Engineer: How does a nanobody grip a site where greasy side chains lie among lysines, amides and an aspartate? The target is the ribonuclease P protein component of Buchnera aphidicola.

Target sequence: MIFENSNSLVKNTFSLQKKKKIINLVEFDYVFQQPKIVKNLYFTLFSRKNFLNYSRLGILVNKKNIKYAYCRNYIKRIIKEKFRIYQHQLLFLDFIIVVKKIIVFKKKKFIKNLEELWFFSYNFLLD

Starting nanobody: EVQLVESGGGVVQPGGSLRLSCVASRIISNTDIMAWYRQTPGNQRDWLATIIDEDNINYADSVKGRFTVSRDNAKNTVYLQMNSLRPEDTALYYCRDLLRDYWGQGTLVTVSS

Co-folded model of the target and the binder:
């Protein structure tokens, strides 16, 4: 079963393996103890290697940056969806994603910036 | 370069309060990401709190409810208000600019009866 997502993980379908759809929540103290920090237009990303066989995610969307709750929830949903798709490529990494102020939201550009940031951070941590 | 100077440490009885200050050089903007840590001898530094902006402050569970971080952009200063202090809060306290990875020299807090 294949959905419209452009990622090979979609072929495994999340409906068949419920546990693979679970996003593991990051421990903020672990990441903030020794973070690597990368920024781009939409995000500040804090990351740290973990010693687990999976990745963990935290998302911070501040009212000051994104005023309306429905917008914050929509943004969180997009980030979670992309994390689920890519999480097998992001093993052994914990992430805290902070969403910057967005004046004009363009979904494609938002997703591109998110993907760039994750894979850029992944390459830093392999070194 | 950027300098961070902590102050406000001292000796206090259990249950007491202290307010720590971290003064930064003029080149640190109000969008900088600042954090507080503490260290006891022979141990690694423990994260206490991060302030990303006035409304996005995250605390370690061990200090949540007792410690409060604030920022005064006009003075380029970050504060750590410590209430209900316990002997286990005895440590050298550091502020850190997380984005630039600069540390202050630390200020000593001793909580003893």

Analyst: It has to cover the nonpolar surface without stranding polar groups. Every structure and outcome here is computed, and none is measured. Numbering runs sequentially along each chain rather than following an antibody scheme.

Engineer: Each variant alters the binder and is compared with the running best, initially the starting design. Is Ile52→Lys/Asn56→Leu, in CDR2, a gain, a loss or neutral?

Analyst: A large predicted loss. Ile52 rests against the target's Val98 and Asn56 against its Asn62, but the variant has no reliable pose. Burying lysine's charge could be costly, though neither change is isolated.

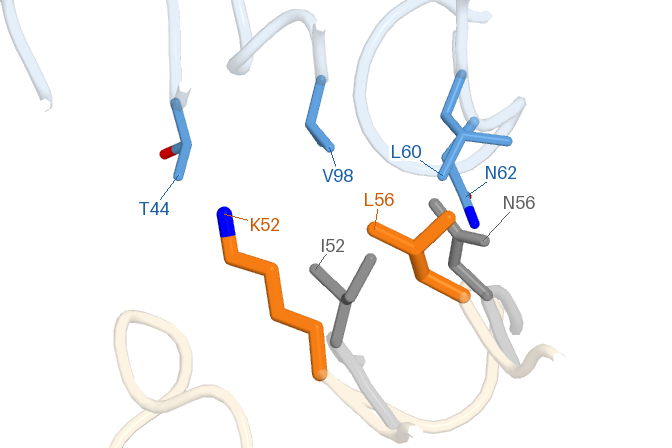
Ile52→Lys/Asn56→Leu overlaid on the earlier pose near target Thr44, Leu60, Asn62 and Val98, with old side chains gray, new ones orange and target residues blue. Throughout, dashed lines are the polar contacts of just the one model drawn; only those that persist from model to model count as bonds in the text.

Engineer: Does Asp53→Ser, also in CDR2, weaken the hold?

Analyst: Yes, the predicted hold is reduced. Asp53 only grazes the target's Asn62 and Asn65, and serine keeps no consistent contact. Such faint contacts explain little, though negative charge may suit this lysine-rich target.

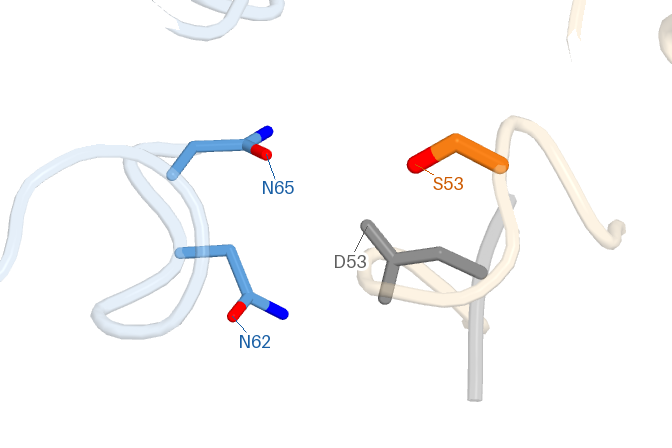
Asp53→Ser beside target Asn62 and Asn65.

Engineer: In which direction does Ile52→His push binding?

Analyst: Sharply downward, by prediction. Isoleucine's contact with target Val98 gives way to an uncertain pose. A polar ring probably fits badly where an aliphatic side chain sits.

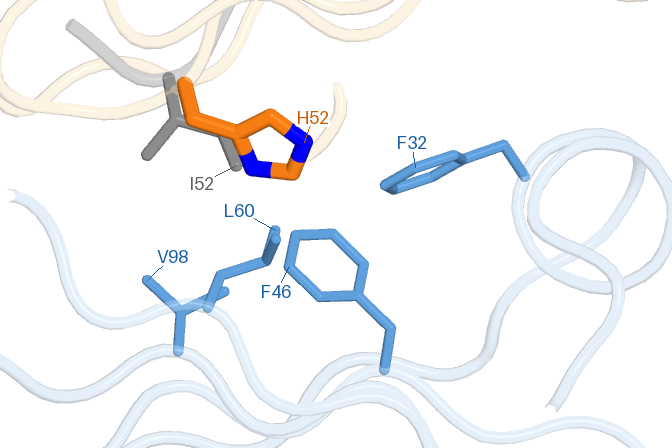
Ile52→His overlaid on the earlier pose, with target Phe32, Phe46, Leu60 and Val98.

Engineer: Is Thr50→Ser/Leu99→Val, spanning CDR2 and CDR3, predicted to be the better binder?

Analyst: No, it is predicted worse. Ser50 still meets the target's Phe32, as threonine does. Leu99 lies against target Lys39, whereas the shorter valine only brushes Ile37 and Lys39. Both changes remove carbon, and either could be responsible.

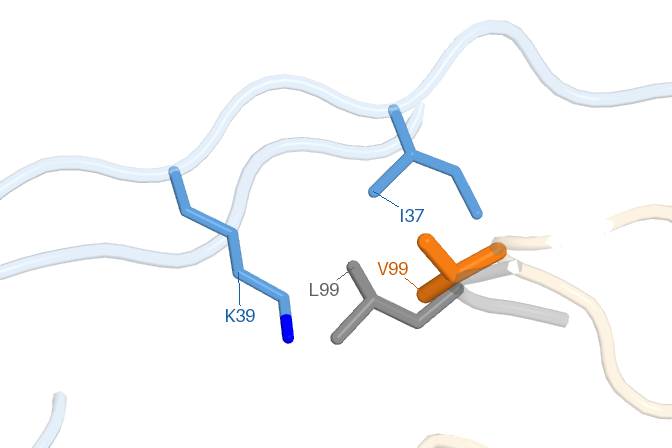
Leu99→Val beside target Ile37 and Lys39.

Engineer: Imagine a binder differing from the running best only by Thr50→Trp. How would its affinity compare?

Analyst: Its expected affinity is far lower. Threonine sits against target Phe32, while tryptophan leaves no dependable pose. The space is probably too small for an indole ring.

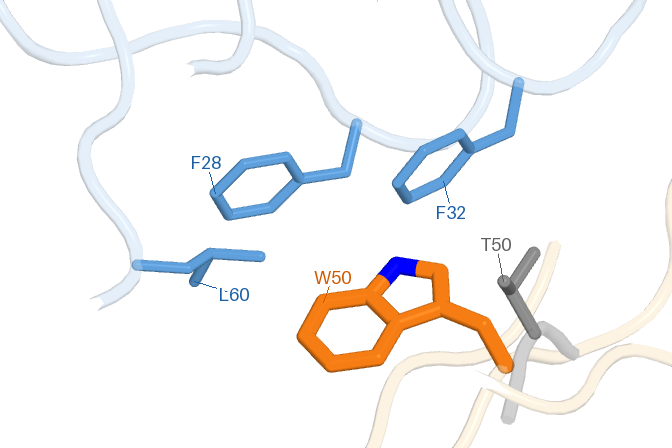
Thr50→Trp with target Phe28, Phe32 and Leu60.

Engineer: True or false: with Ile33→Val, in CDR1, the binder no longer binds as well.

Analyst: True, it is predicted to bind less well. Isoleucine reaches the target's Phe46, but valine merely skims its Val98. One extra carbon seems to matter for reaching that ring.

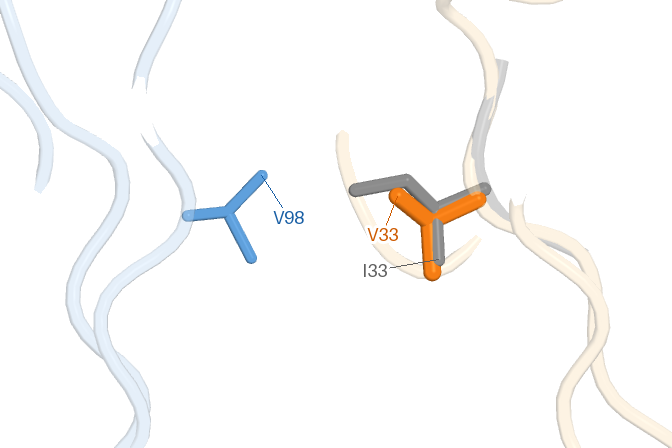
Ile33→Val near target Val98, with the old binder overlaid on the new pose.

Engineer: How would you label Asn56→Asp: gain, loss or neutral?

Analyst: Neutral in the prediction, so it is not kept. Aspartate retains the contact with target Asn62 and adds hydrogen bonds to Asn62 and Asn65. The pose shifts: binder Ile33 meets target Ile37, and binder Asp53 forms a salt bridge with Lys39 and a hydrogen bond with Thr44. The cost of stripping water from charged groups may offset these additions.

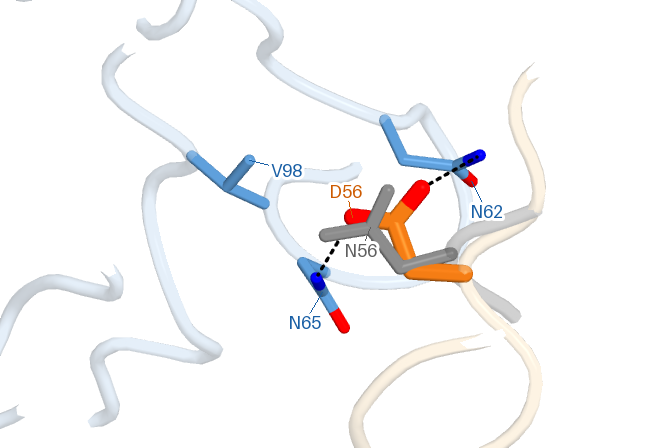
Asn56→Asp with target Asn62, Asn65 and Val98, the old binder overlaid on the new pose.

Engineer: Does Glu54→Gln, in CDR2, loosen the binder's grip?

Analyst: Yes, the modelled grip is weaker. Glutamate forms a salt bridge with the target's Lys64, which glutamine hardly reaches. Their shapes are similar, so the charge is probably what counts.

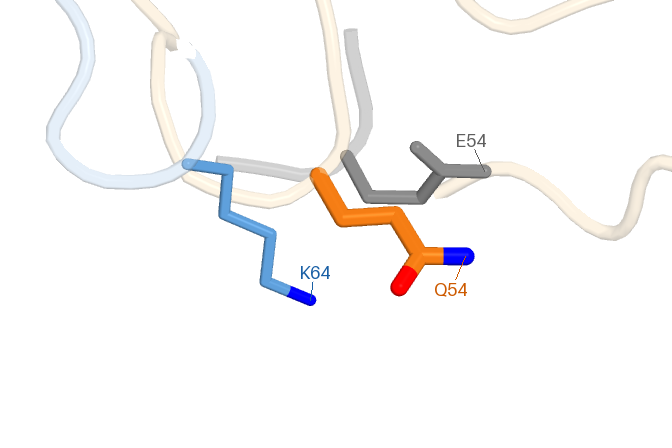
Glu54→Gln beside target Lys64.

Engineer: Which way does Thr50→Ile move binding?

Analyst: Upward in the prediction, making this the running best. Isoleucine keeps the contact with target Phe32 and adds Phe46. Replacing a hydroxyl with hydrocarbon plausibly suits those rings, without tryptophan's bulk. Elsewhere, binder Ile33 reaches target Ile37, binder Asp55 pairs with Lys64, and binder Asn56 hydrogen-bonds to Asn62.

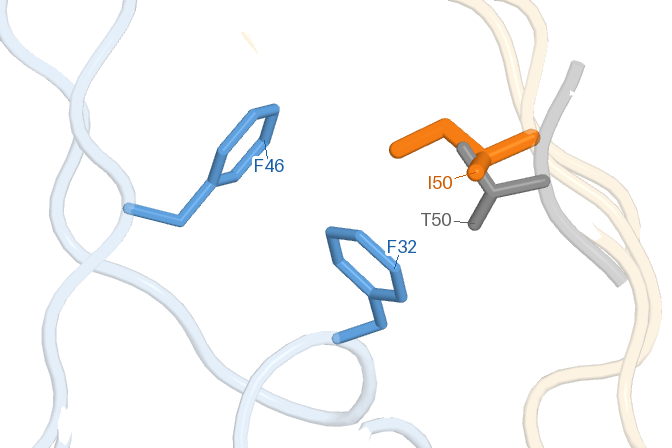
Thr50→Ile with target Phe32 and Phe46.

Engineer: Is Ile52→Val/Asn58→Leu, both in CDR2, predicted to bind better?

Analyst: Yes, predicted better, and both changes join Ile50 in the running best. Position 52 trades the target's Phe32 for Thr44 while keeping Phe46 and Val98. Position 58 moves from target Phe28 to Phe32 and Leu60, nonpolar company that should suit leucine. Binder Trp47 gains a hydrogen bond to Asp29, and binder Asp55 gains contacts with Asn65 and Lys101, although Ile50 leaves Phe46 and some framework contacts with Gln33 go. Neither change can take sole credit.

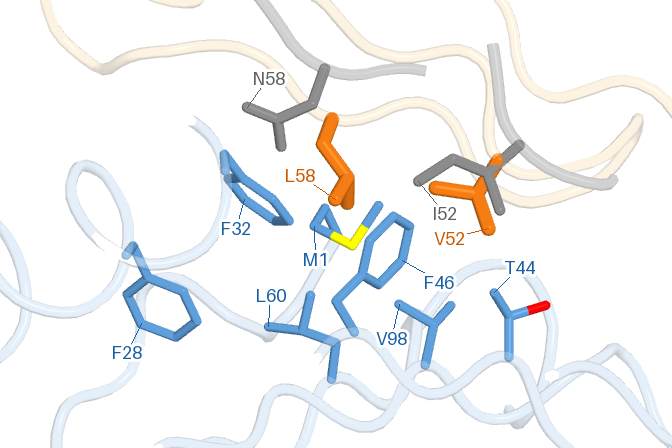
Ile52→Val/Asn58→Leu among target Phe28, Phe32, Thr44, Phe46, Leu60 and Val98.

Engineer: Suppose the running best takes on Ile50→Leu/Asp55→Ile. How would affinity compare?

Analyst: Predicted affinity is lower. Leu50 touches both Phe32 and Phe46 on the target. Asp55 hydrogen-bonds through its backbone to target Asn62 and Asn65 and leans on Lys101, whereas isoleucine just lies against Asn62, Lys64 and Asn65. Binder Trp47 and Asn56 also lose hydrogen bonds. The polar losses may outweigh the packing, but the changes are not separated.

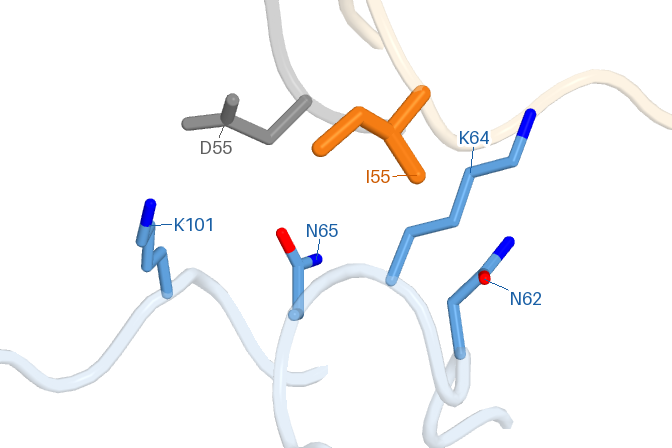
Asp55→Ile with target Asn62, Lys64, Asn65 and Lys101.

Engineer: True or false: Thr31→Trp, in CDR1, leaves the binder holding less well.

Analyst: False, it is predicted to bind about as well, and threonine stays. Both residues hydrogen-bond through the backbone to target Lys39. Tryptophan also lies against that lysine, apparently to little benefit.

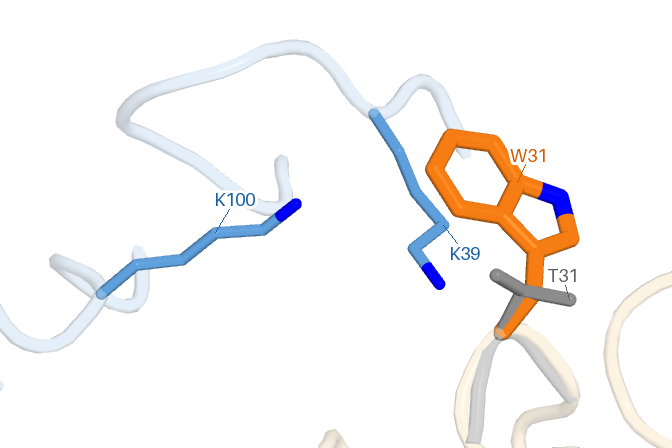
Thr31→Trp near target Lys39 and Lys100.

Engineer: Gain, loss or neutral for Asp55→Gly/Leu58→Asp?

Analyst: A predicted loss. Gly55 keeps the backbone bond to target Asn62 but lets go of Asn65 and Lys101. Asp58 keeps target Leu60 but loses Phe32, and puts a charge beside nonpolar surface. Either change could hurt.

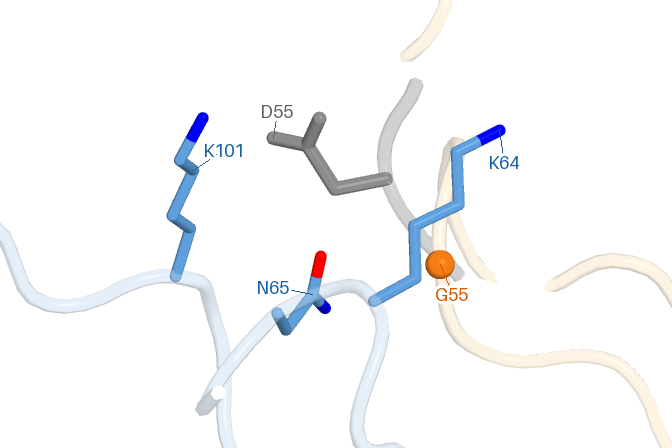
Asp55→Gly near target Lys64, Asn65 and Lys101.

Engineer: Does Leu58→Tyr/Arg96→Asn, spanning CDR2 and CDR3, reduce the hold?

Analyst: Yes, the computed hold is reduced. Tyrosine keeps target Leu60 but not Phe32. Arg96 hydrogen-bonds to the backbone of target Gln33, while the shorter asparagine finds no lasting partner. Binder Asp55 also loses Asn65 and Lys101, so the cause may be spread out.

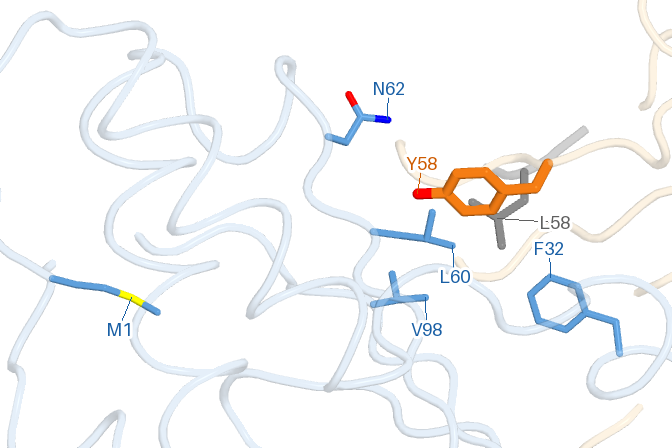
Leu58→Tyr among target Phe32, Leu60, Asn62 and Val98.

Engineer: Where does Asp53→Tyr/Asp55→Arg send binding?

Analyst: Steeply downward, as modelled. In the running best, Asp53 grazes target Lys100 and Asp55 engages Asn62, Asn65 and Lys101. The variant has no trustworthy pose. Removing two acids and adding a positive charge near lysines could be repulsive, and the added bulk may also interfere.

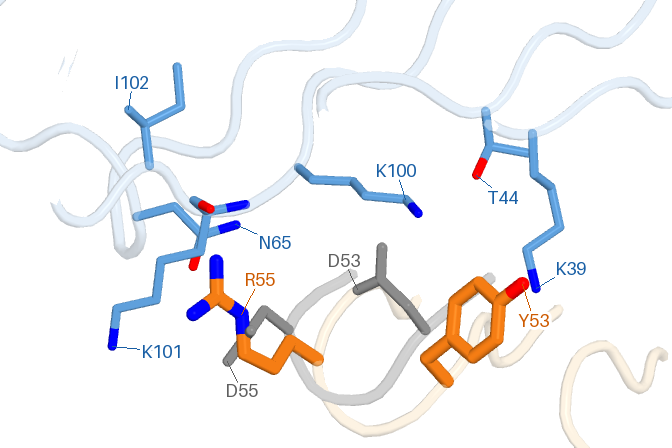
Asp53→Tyr/Asp55→Arg overlaid on the earlier pose, near target Lys39, Asn65, Lys100 and Lys101.

Engineer: Is Asp53→Gly/Asp55→Glu predicted to be the better binder?

Analyst: No, it is predicted far worse. The aspartates' contacts again give way to an unsettled pose, even with an acid still at 55. Glycine may loosen the loop or glutamate may be too long, and no contacts are available to decide.

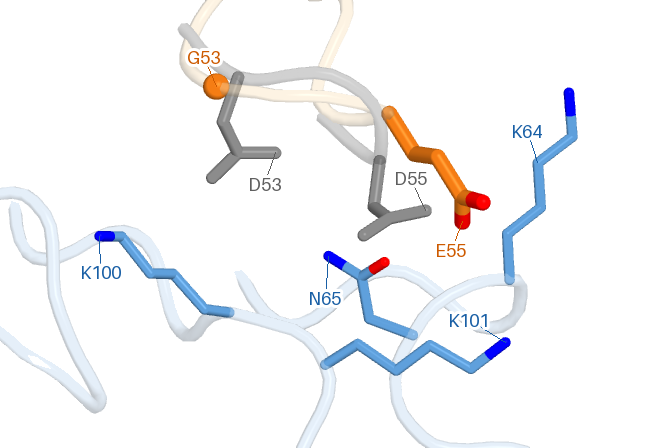
Asp53→Gly/Asp55→Glu with target Lys64, Asn65, Lys100 and Lys101.

Engineer: Picture the running best with only Asp55→Gly. What happens to affinity?

Analyst: It is expected to fall. The backbone bond to target Asn62 survives, but contacts with Asn65 and Lys101 vanish. Binder Asn56 swaps its bond to target Asn65 for one to the Val99 backbone, and binder Trp47 loses its bond to Asp29. Aspartate may help position the loop. Since glycine alone hurts, the earlier pairing cannot establish that Asp58 is harmful.

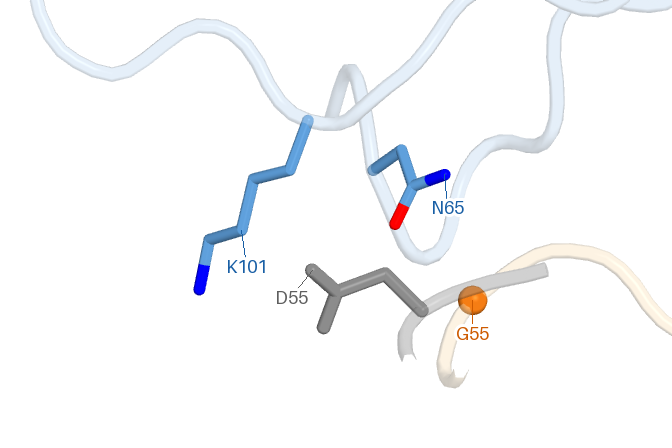
Asp55→Gly beside target Asn65 and Lys101.

Engineer: True or false: with Val52→Ala/Leu58→Tyr, the binder falls short of the running best.

Analyst: True, it is predicted to bind much less well. Valine touches the target's Thr44, Phe46 and Val98, while alanine holds none steadily. Tyr58 again keeps Leu60 and loses Phe32. A new salt bridge from binder Asp53 to target Lys39 does not compensate. A cavity at 52 is plausible, though tyrosine may share the blame.

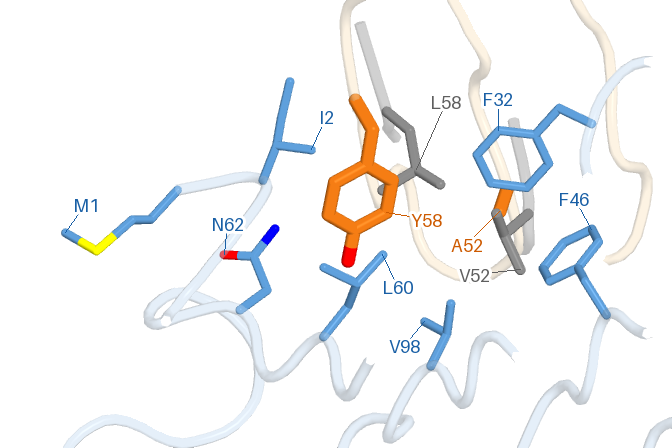
Val52→Ala/Leu58→Tyr among target Phe32, Phe46, Leu60, Asn62 and Val98.

Engineer: What label goes on Asp32→Glu/Leu98→Lys, spanning CDR1 and CDR3: gain, loss or neutral?

Analyst: A large predicted loss. Neither acid at binder position 32 has a stable target contact. Leu98 rests on the target's Pro35, while lysine lies against its Ile37. A charge on that nonpolar patch is a likely cause, but an indirect effect of glutamate remains possible.

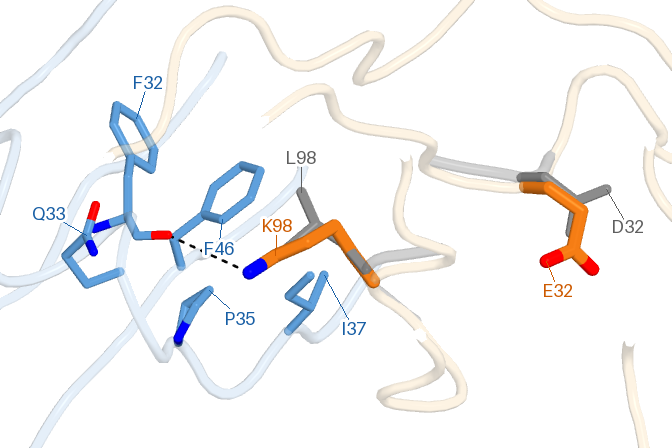
Asp32→Glu/Leu98→Lys with target Phe32, Gln33, Pro35, Ile37 and Phe46.

Engineer: Which design comes out best overall?

Analyst: The one carrying Thr50→Ile/Ile52→Val/Asn58→Leu. It is predicted to bind far better than the starting design, with a confidently modelled interface.

Final sequence: EVQLVESGGGVVQPGGSLRLSCVASRIISNTDIMAWYRQTPGNQRDWLAIIVDEDNILYADSVKGRFTVSRDNAKNTVYLQMNSLRPEDTALYYCRDLLRDYWGQGTLVTVSS

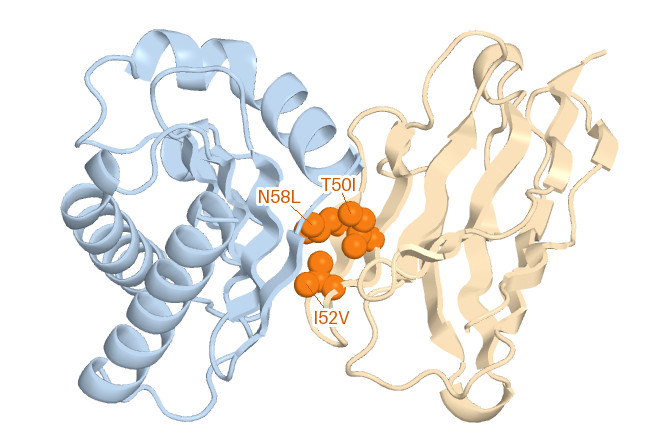
The whole final complex, with the target pale blue, the binder pale orange and side chains that differ from the start as orange spheres.

Engineer: So what does this target want from a binder?

Analyst: The predictions favor medium-sized aliphatic side chains over the target's Phe32, Phe46, Leu60 and Val98, supplied by binder Ile33, Ile50, Val52 and Leu58. Binder Leu98 and Leu99 extend that cover to target Pro35 and Ile37, although the evidence for them, as for Val52 and Leu58, comes from paired changes. Binder Tyr37, Arg45, Trp47 and Arg96 provide hydrogen bonds along the target's Asp29, Phe32 and Gln33.

Toward the target's asparagines and lysines, the predictions favor keeping binder Asp53, Glu54 and Asp55, with asparagine or aspartate at 56. They argue against tryptophan at 50, histidine at 52, shortening Ile33 and removing those acids. Less certainly, they disfavor lysine at 52 or 98, alanine at 52 and tyrosine at 58.